# Fitting a nanobody to a zinc ribbon protein

How can a binder grip a surface that mixes oily and aromatic side chains with charges of both signs? It must shield the former from water while leaving the latter with partners. That is the problem posed by this zinc ribbon domain-containing protein from a candidate division Zixibacteria bacterium.

Target: MLNTINCWSCKEEVEVPEKVTRQDECPKCGTPLKCCFHCRFYDKEAYHQCLEPQAEWVRYKEKANFCEYFKYRFAYMEKQEEMPLDTPEARKNAWDSLFED

Starting nanobody: QVQLQESGGGLVQAGGSLRLSCAASGRYVSLYPMGWFRQAPGKEREFVAAVLWNGRSTYNADSVKGRFTISRDNAKNTVSLQMNSLKPEDTAVYYCAAKDRDDSTGVSQNYWGQGTQVTVSS

Computed backbone of the complex, before any changes:
């Protein structure tokens, strides 16, 4: 099963290559895929908007970059970050459901 | 390739507090969700708390909600569990855990520490 992301530019859910390259582009709108806006460490509230302290600062979050810590923030991960855990069953299954899709 | 080492366990009176720490090592350990489990004698290992890769999305088992707080410091590669209002039923060996997913296969696996004993006396 291929992994998907939500493109920051066109908002479409798109499949991404298993191997990350700087030349990869969204197949629907052409924006670079390897950019901070598509990275699982991107956080607008964090220092330098990045949760990985060893990563070098990247100024332009929308542009293709050379970051060695880049990892796609897959669409399923966004759902897991937003999943309501207001039931006992959801809380009991939280760990086991991580990375399940 | 992930190694986990717990510390901070011990003997504490009911109503007291204890802070567990887990030192993680390995390449890119900040990429892994991390958590705590516990196992009392004669019982199955049970989930206690987890924190995701963003450092803010946290989950707690109902039995510890409001009493235990998980936190994560990626600069130090540590995850901590602040345990307040401890009860005798919290007595267990506490294990640090990390979960890794191979993005190419979708298969995930757990890494476990050696465990640290927490004993809560009445």
């Amino acid at each position: 099963m291929l992994n998907t992301i939500n493109c920051w530019s066109c908002k479409e859910e798109v499949e991404v290559p298993e191997k990350v390259t700087r030349q990869d582009e969204c197949p629907k709108c052409g924006t670079p895929l390897k950019c901070c806006f598509h990275c699982r460490f991107y956080d607008k509230e964090a220092y330098h908007q990045c949760l990985e302290p060893q990563a070098e600062w990247v100024r332009y979050k929308e542009k293709a970059n050379f970051c060695e810590y880049f990892k796609y923030r897959f669409a399923y991960m966004e759902k897991q970050e937003e999943m309501p855990l207001d039931t006992p069953e959801a809380r009991k299954n939280a760990w086991d459901s991580l990375f399940e899709d | 390739q992930v190694q986990l080492q717990e510390s901070g366990g011990g003997l504490v009176q009911a109503g007291g507090s204890l802070r567990l720490s887990c030192a993680a090592s390995g390449r890119y350990v900040s990429l892994y969700p991390m958590g705590w489990f516990r196992q009392a004698p004669g019982k199955e290992r049970e989930f206690v708390a987890a924190v995701l890769w963003n450092g803010r999305s946290t989950y707690n088992a109902d039995s510890v909600k409001g009493r235990f707080t998980i936190s994560r410091d990626n600069a130090k590669n540590t995850v901590s569990l602040q345990m307040n209002s401890l009860k005798p039923e919290d007595t267990a060996v506490y294990y640090c855990a990390a979960k890794d997913r191979d993005d190419s296969t979708g298969v995930s696996q757990n890494y476990w520490g050696q465990g640290t004993q927490v004993t809560v006396s009445s």

All structures and outcomes here are computed, not measured, and may be mistaken. Numbering is sequential along each chain, rather than by an antibody scheme. Each step mutates the incumbent, the best nanobody so far.

## Step 1: N54Y

Asn54, in CDR2, only grazes target Leu51 and Glu81. Is tyrosine worth keeping here?

Prediction: Yes, binding improves, and N54Y enters the incumbent.

Tyr54 lies against target Arg40, Leu51, Arg73, Met77 and Glu81. It hydrogen-bonds to the Arg40 backbone and, through its own backbone, to Glu81. The ring probably fills space that asparagine leaves open, outweighing a lost salt bridge from binder Arg56 to target Asp43.

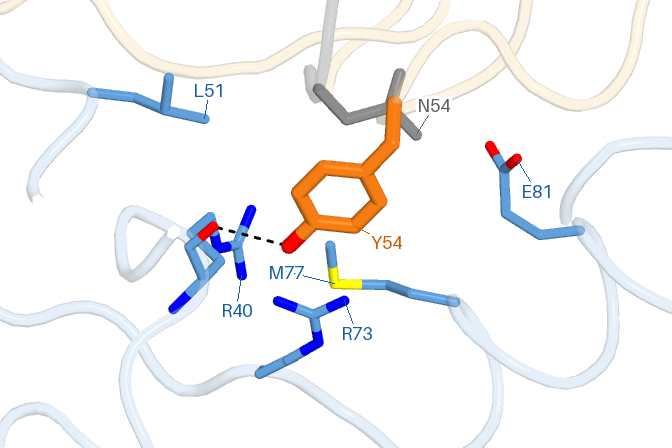
N54Y, with the old side chain gray, the new one orange, and target Arg40, Leu51, Arg73, Met77 and Glu81 blue. These views use one predicted model apiece and draw its polar contacts as dashes; the text goes by what most predictions agree on, which may be fewer bonds.

## Step 2: G26R and Y54I

Gly26, in CDR1, has no lasting contact, while Tyr54 reaches target Arg40, Met77 and Glu81. Do arginine and isoleucine, respectively, favour binding or disfavour it?

Prediction: They strongly disfavour it.

No reliable complex emerges. Isoleucine lacks tyrosine's reach and hydroxyl, but either mutation could be responsible.

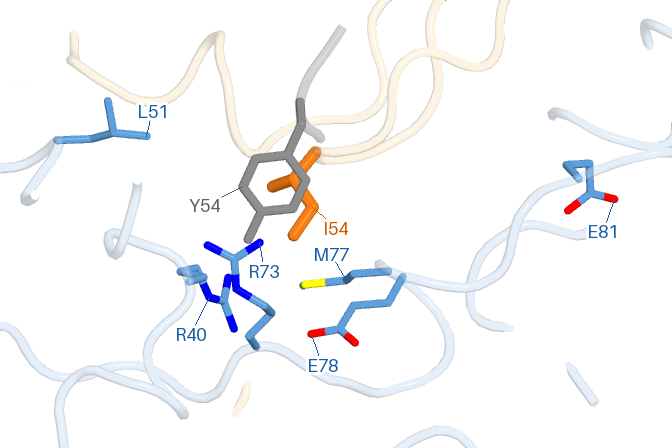
Y54I beside target Arg40, Arg73, Met77 and Glu81.

## Step 3: L52W and Y59H

In CDR2, Leu52 touches target Gln80, Glu81 and Leu98, and Tyr59 touches Leu85 and Ala94. Is complex formation favoured by tryptophan at 52 with histidine at 59?

Prediction: Greatly favoured, and both join Tyr54 in the incumbent.

Trp52 hydrogen-bonds to the target's Gln80 backbone and packs against Glu81, Ala94, Trp95 and Leu98. His59 keeps only Leu85. The indole plausibly suits this oily patch with a polar rim, though the pair shares the credit.

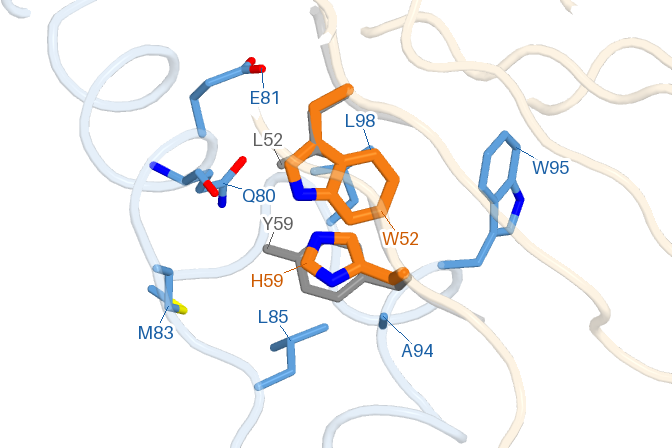
L52W and Y59H among target Gln80, Glu81, Leu85, Ala94, Trp95 and Leu98.

## Step 4: G35Y and Y54W

Gly35, in CDR1, brushes target Trp95, while Tyr54 now hydrogen-bonds to Arg73 as well as the Arg40 backbone. Gain, loss or no change from tyrosine at 35 and tryptophan at 54?

Prediction: Loss.

Tyr35 meets target Trp95 and Leu98, but binder Ala50 and Trp52 lose Trp95. Trp54 keeps the Arg40 bond and drops the one to Arg73. Crowding, the missing bond, or both may be the cause.

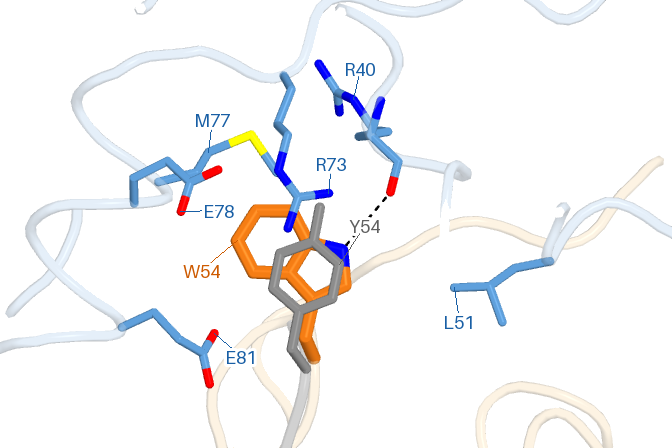
Y54W near target Arg40, Arg73, Met77, Glu78 and Glu81.

## Step 5: S104Y

Ser104, in CDR3, hardly reaches target Glu18. What does tyrosine do to binding?

Prediction: It impairs binding.

Tyr104 rests on target Asn3, Glu18 and Phe74, while binder Ser57 loses its hydrogen bond to the Glu81 backbone. Added contact at the edge may come at the expense of the CDR2 fit.

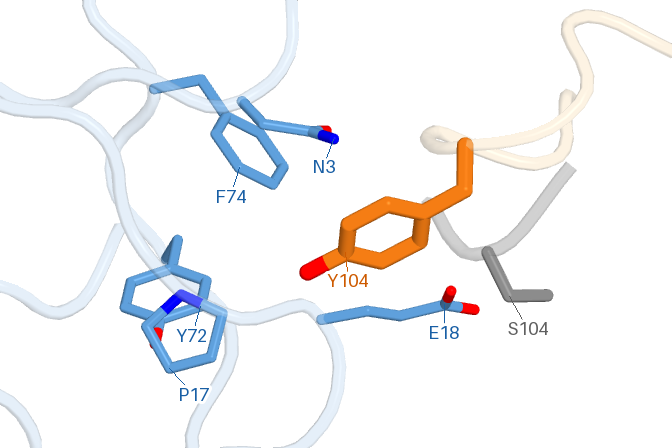
S104Y beside target Asn3, Glu18 and Phe74.

## Step 6: Y54N and K99R

Tyr54 bonds to target Arg40 and Arg73. Lys99, in CDR3, bonds to the target's Trp95 backbone and lies along Trp95, Leu98 and Phe99. Is asparagine at 54 with arginine at 99 a downgrade?

Prediction: Yes, a severe one.

The complex cannot be placed with confidence. Step 1 suggests that restoring asparagine is costly. Arginine's broader tip may also fit poorly, but it is not tested alone.

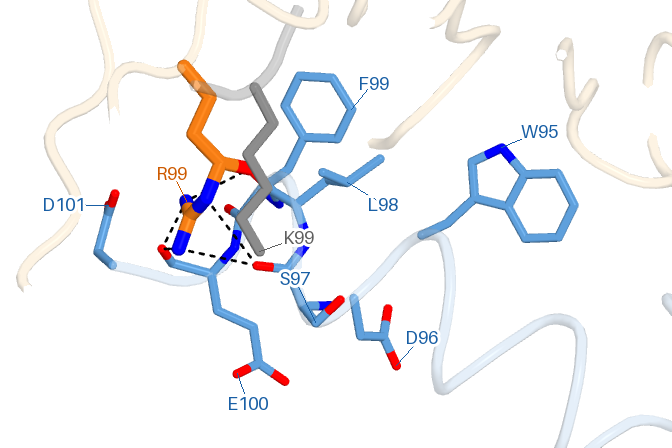
K99R near target Trp95, Leu98 and Phe99.

## Step 7: M34F

Met34, in CDR1, makes only glancing contact with target Trp95. Would phenylalanine be worth adopting?

Prediction: Not especially; binding barely changes, and Met34 stays.

Phe34 is just as peripheral. This side chain usually faces a nanobody's core, which could explain the indifference.

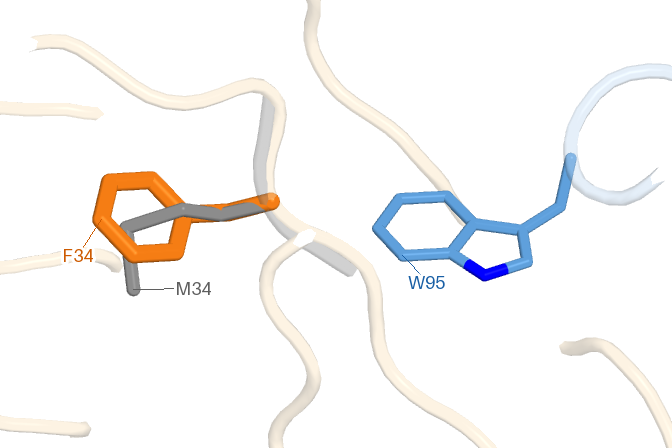
M34F with target Trp95.

## Step 8: W52Y and W53V

Trp52 spans target Gln80, Glu81, Ala94, Trp95 and Leu98. Its neighbour Trp53 covers Tyr76, Met77, Gln80, Leu98 and Phe99. Do tyrosine at 52 and valine at 53 favour binding?

Prediction: They disfavour it heavily.

Tyr52 retains only target Leu98, and Val53 scarcely reaches the surface. Binder Arg56 also loses its salt bridge to target Glu78. Together, the smaller side chains probably leave the hydrophobic patch underfilled.

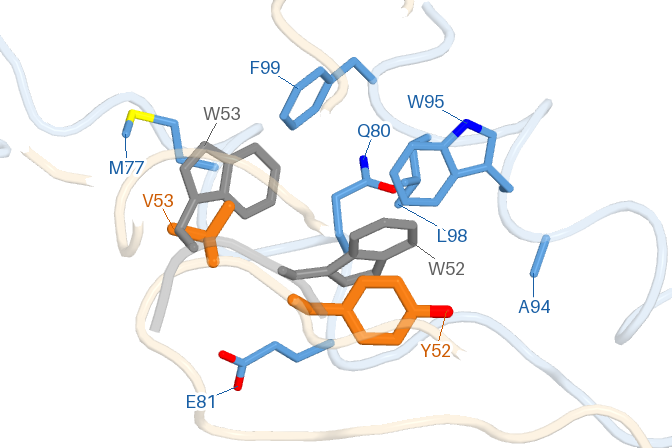
W52Y and W53V among target Met77, Gln80, Glu81, Trp95, Leu98 and Phe99.

## Step 9: R101Y

Arg101, in CDR3, lies against target Tyr76 and Phe99. Is complex formation favoured or disfavoured by tyrosine?

Prediction: Strongly disfavoured.

Tyr101 only skims target Leu2 and Tyr76. The nanobody shifts, and its Asp62 loses a salt bridge to target Arg91. A long, flexible cation may suit these aromatic faces better than another ring does.

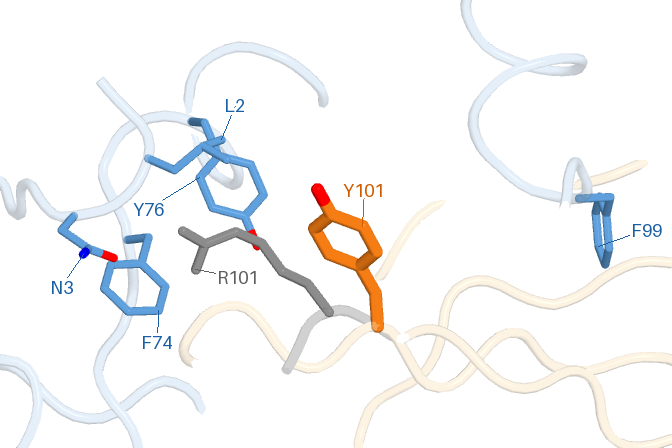
R101Y near target Leu2, Tyr76 and Phe99.

## Step 10: W52S and Y54T

Trp52 and Tyr54 both pack against target Glu81 and bond to the backbone at Gln80 and Arg40, respectively. Gain or loss from serine at 52 and threonine at 54?

Prediction: A large loss.

No convincing arrangement is found. Both replacements can form hydrogen bonds, but are presumably too short to reproduce the rings' contacts.

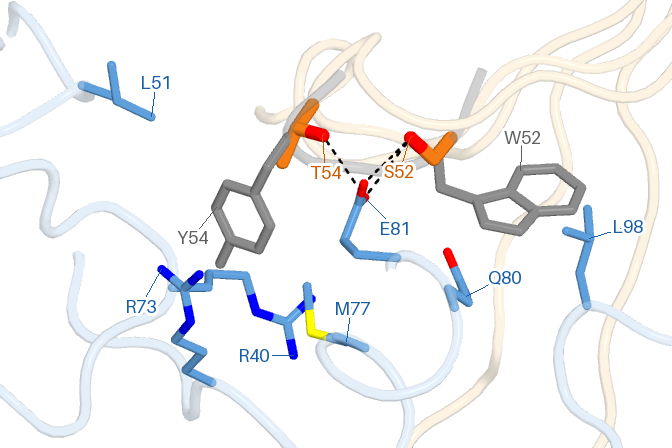
W52S and Y54T near target Arg40, Arg73, Gln80, Glu81 and Leu98.

## Step 11: P33W

Pro33, in CDR1, sits against target Leu98. How does tryptophan affect binding?

Prediction: It impairs binding badly.

The model gives no dependable complex. An indole may be too large here, and removing proline may also loosen the loop.

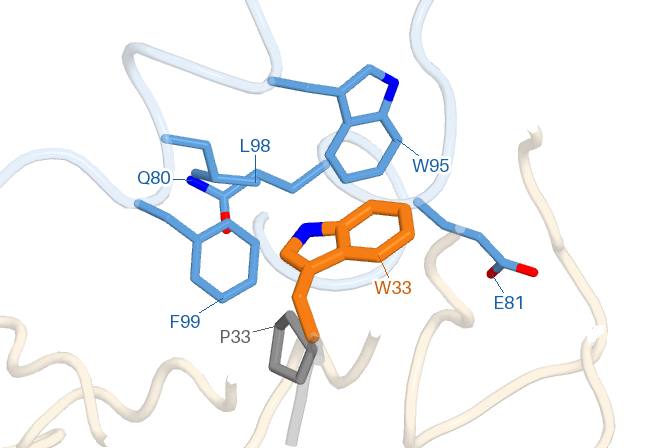
P33W beside target Trp95, Leu98 and Phe99.

## Step 12: R101P

The incumbent's Arg101 rests on the rings of target Tyr76 and Phe99. Should proline here count as a downgrade?

Prediction: Yes, a steep one.

The binding position becomes uncertain. Proline offers neither reach nor charge, and may distort CDR3.

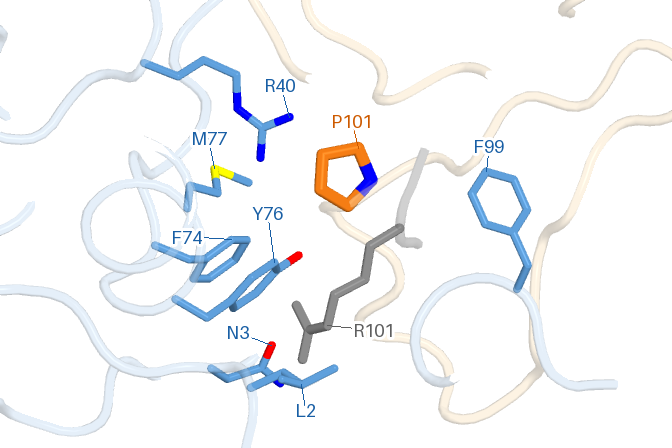
R101P near target Phe74, Tyr76 and Phe99.

## Step 13: R101D

Aspartate reverses the charge that Arg101 presents to target Tyr76 and Phe99. Would it be worth keeping?

Prediction: No, binding declines sharply.

No trustworthy complex forms in the model. A short anion is a poor partner for aromatic faces. With tyrosine and proline also faring badly, arginine's combination of length and positive charge seems to matter.

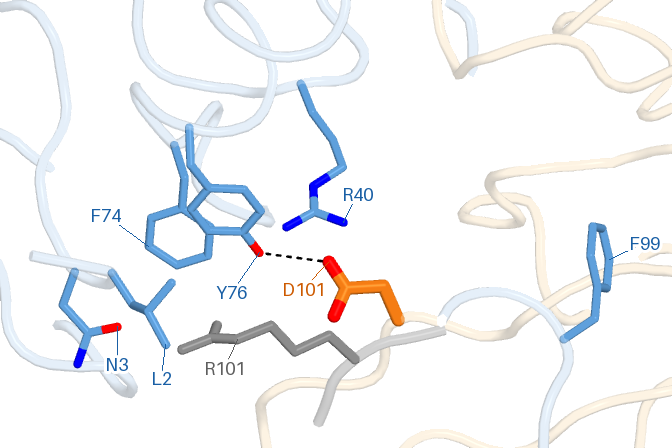
R101D near target Arg40, Tyr76 and Phe99.

## Step 14: W52L and Y54N

Trp52 bonds to the target's Gln80 backbone, and Tyr54 to Arg40 and Arg73. Does restoring the original leucine and asparagine favour binding?

Prediction: It markedly disfavours it.

Leu52 keeps only target Glu81 and Leu98, Asn54 makes fleeting contact, and binder Trp53 and Arg56 lose their backbone bonds to Glu81. His59 remains, so it apparently cannot sustain the earlier gains without the rings.

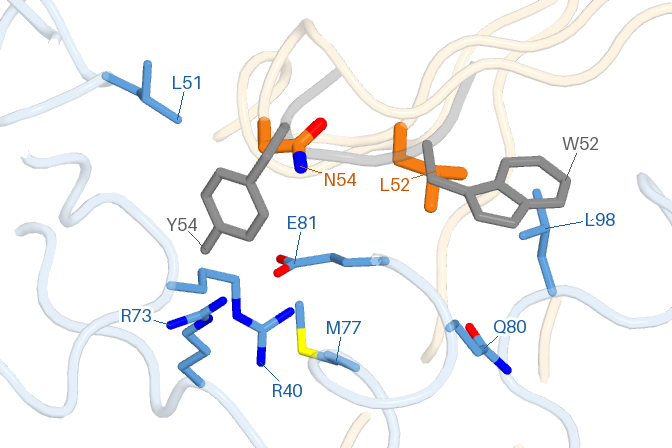
W52L and Y54N among target Arg40, Arg73, Gln80, Glu81 and Leu98.

## Step 15: G55I

Gly55, in CDR2, hydrogen-bonds through its backbone to target Glu81. Is complex formation favoured by isoleucine?

Prediction: It is heavily disfavoured.

Ile55 touches target Leu51 instead. The bond from binder Tyr54 to Arg40 and the salt bridge from binder Arg56 to Glu78 both disappear. Glycine probably permits a turn that a branched residue cannot adopt.

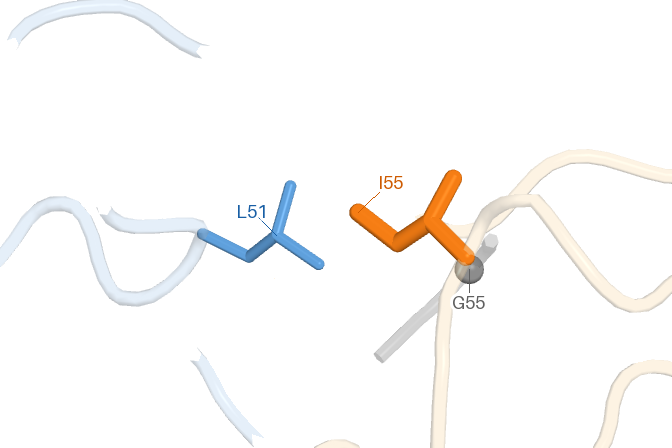
G55I near target Leu51, with the old binder laid onto the new pose.

## Step 16: R27L

Arg27, in CDR1, has no persistent contact with the target. Gain, loss or no change from leucine?

Prediction: A large loss.

Leu27 makes no lasting contact either, yet binder Tyr28 engages target Phe41, Glu52 and Pro53, while binder Trp53 and Tyr54 lose their backbone bonds to Glu81. The contacts at 27 do not explain this rearrangement.

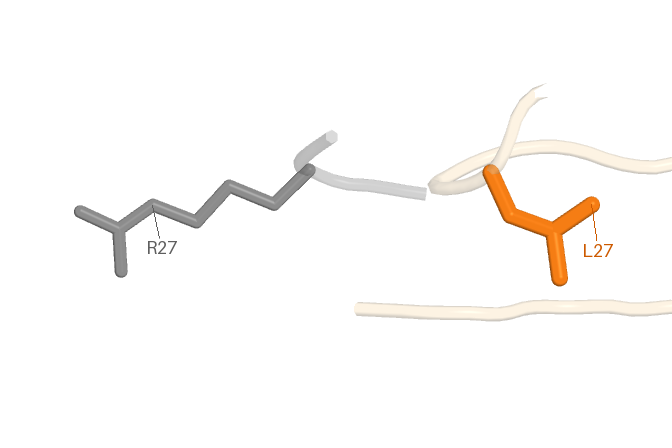
R27L, with the old binder laid onto the new pose and no target residue close enough to draw.

## What this target wants

The best design comes from step 3 and carries L52W, N54Y and Y59H. It is predicted to bind far better than the start, with moderate confidence in the modelled interface.

Final nanobody: QVQLQESGGGLVQAGGSLRLSCAASGRYVSLYPMGWFRQAPGKEREFVAAVWWYGRSTHNADSVKGRFTISRDNAKNTVSLQMNSLKPEDTAVYYCAAKDRDDSTGVSQNYWGQGTQVTVSS

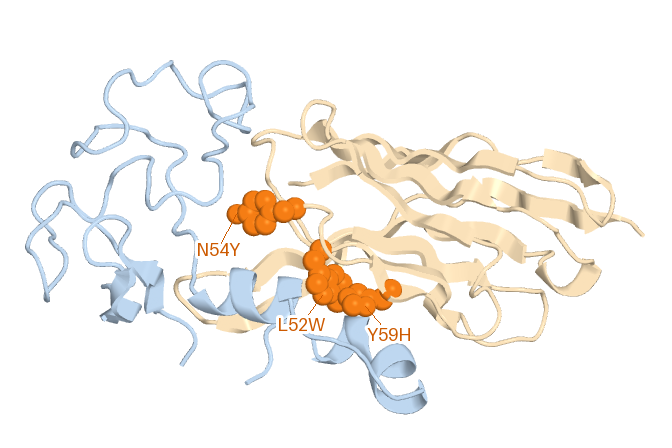
The final complex, with the target pale blue, the binder pale orange, and side chains that differ from the start as orange spheres.

The predictions favour large aromatics in CDR2: Trp52 and Trp53 over the target's Trp95, Leu98 and Phe99 patch, and Tyr54 reaching Arg40 and Arg73. They favour glycine at 55, in a stretch of binder backbone from 53 to 57 that hydrogen-bonds to target Glu81. Binder Arg56 pairs with target Glu78 and Glu82.

In CDR3, the models favour long cations against target aromatics: Arg101 on Tyr76 and Phe99 and, less certainly, Lys99 on Trp95. Framework Phe37 and Phe47 also cover target Trp95, while binder Asp62 and Asp103 pair with target Arg91 and Arg40.

The predictions argue against shrinking the CDR2 rings, replacing Arg101, or adding bulk at binder positions 33, 55 and 104. They also caution against assuming that a residue outside the interface, such as binder Arg27, is free to change.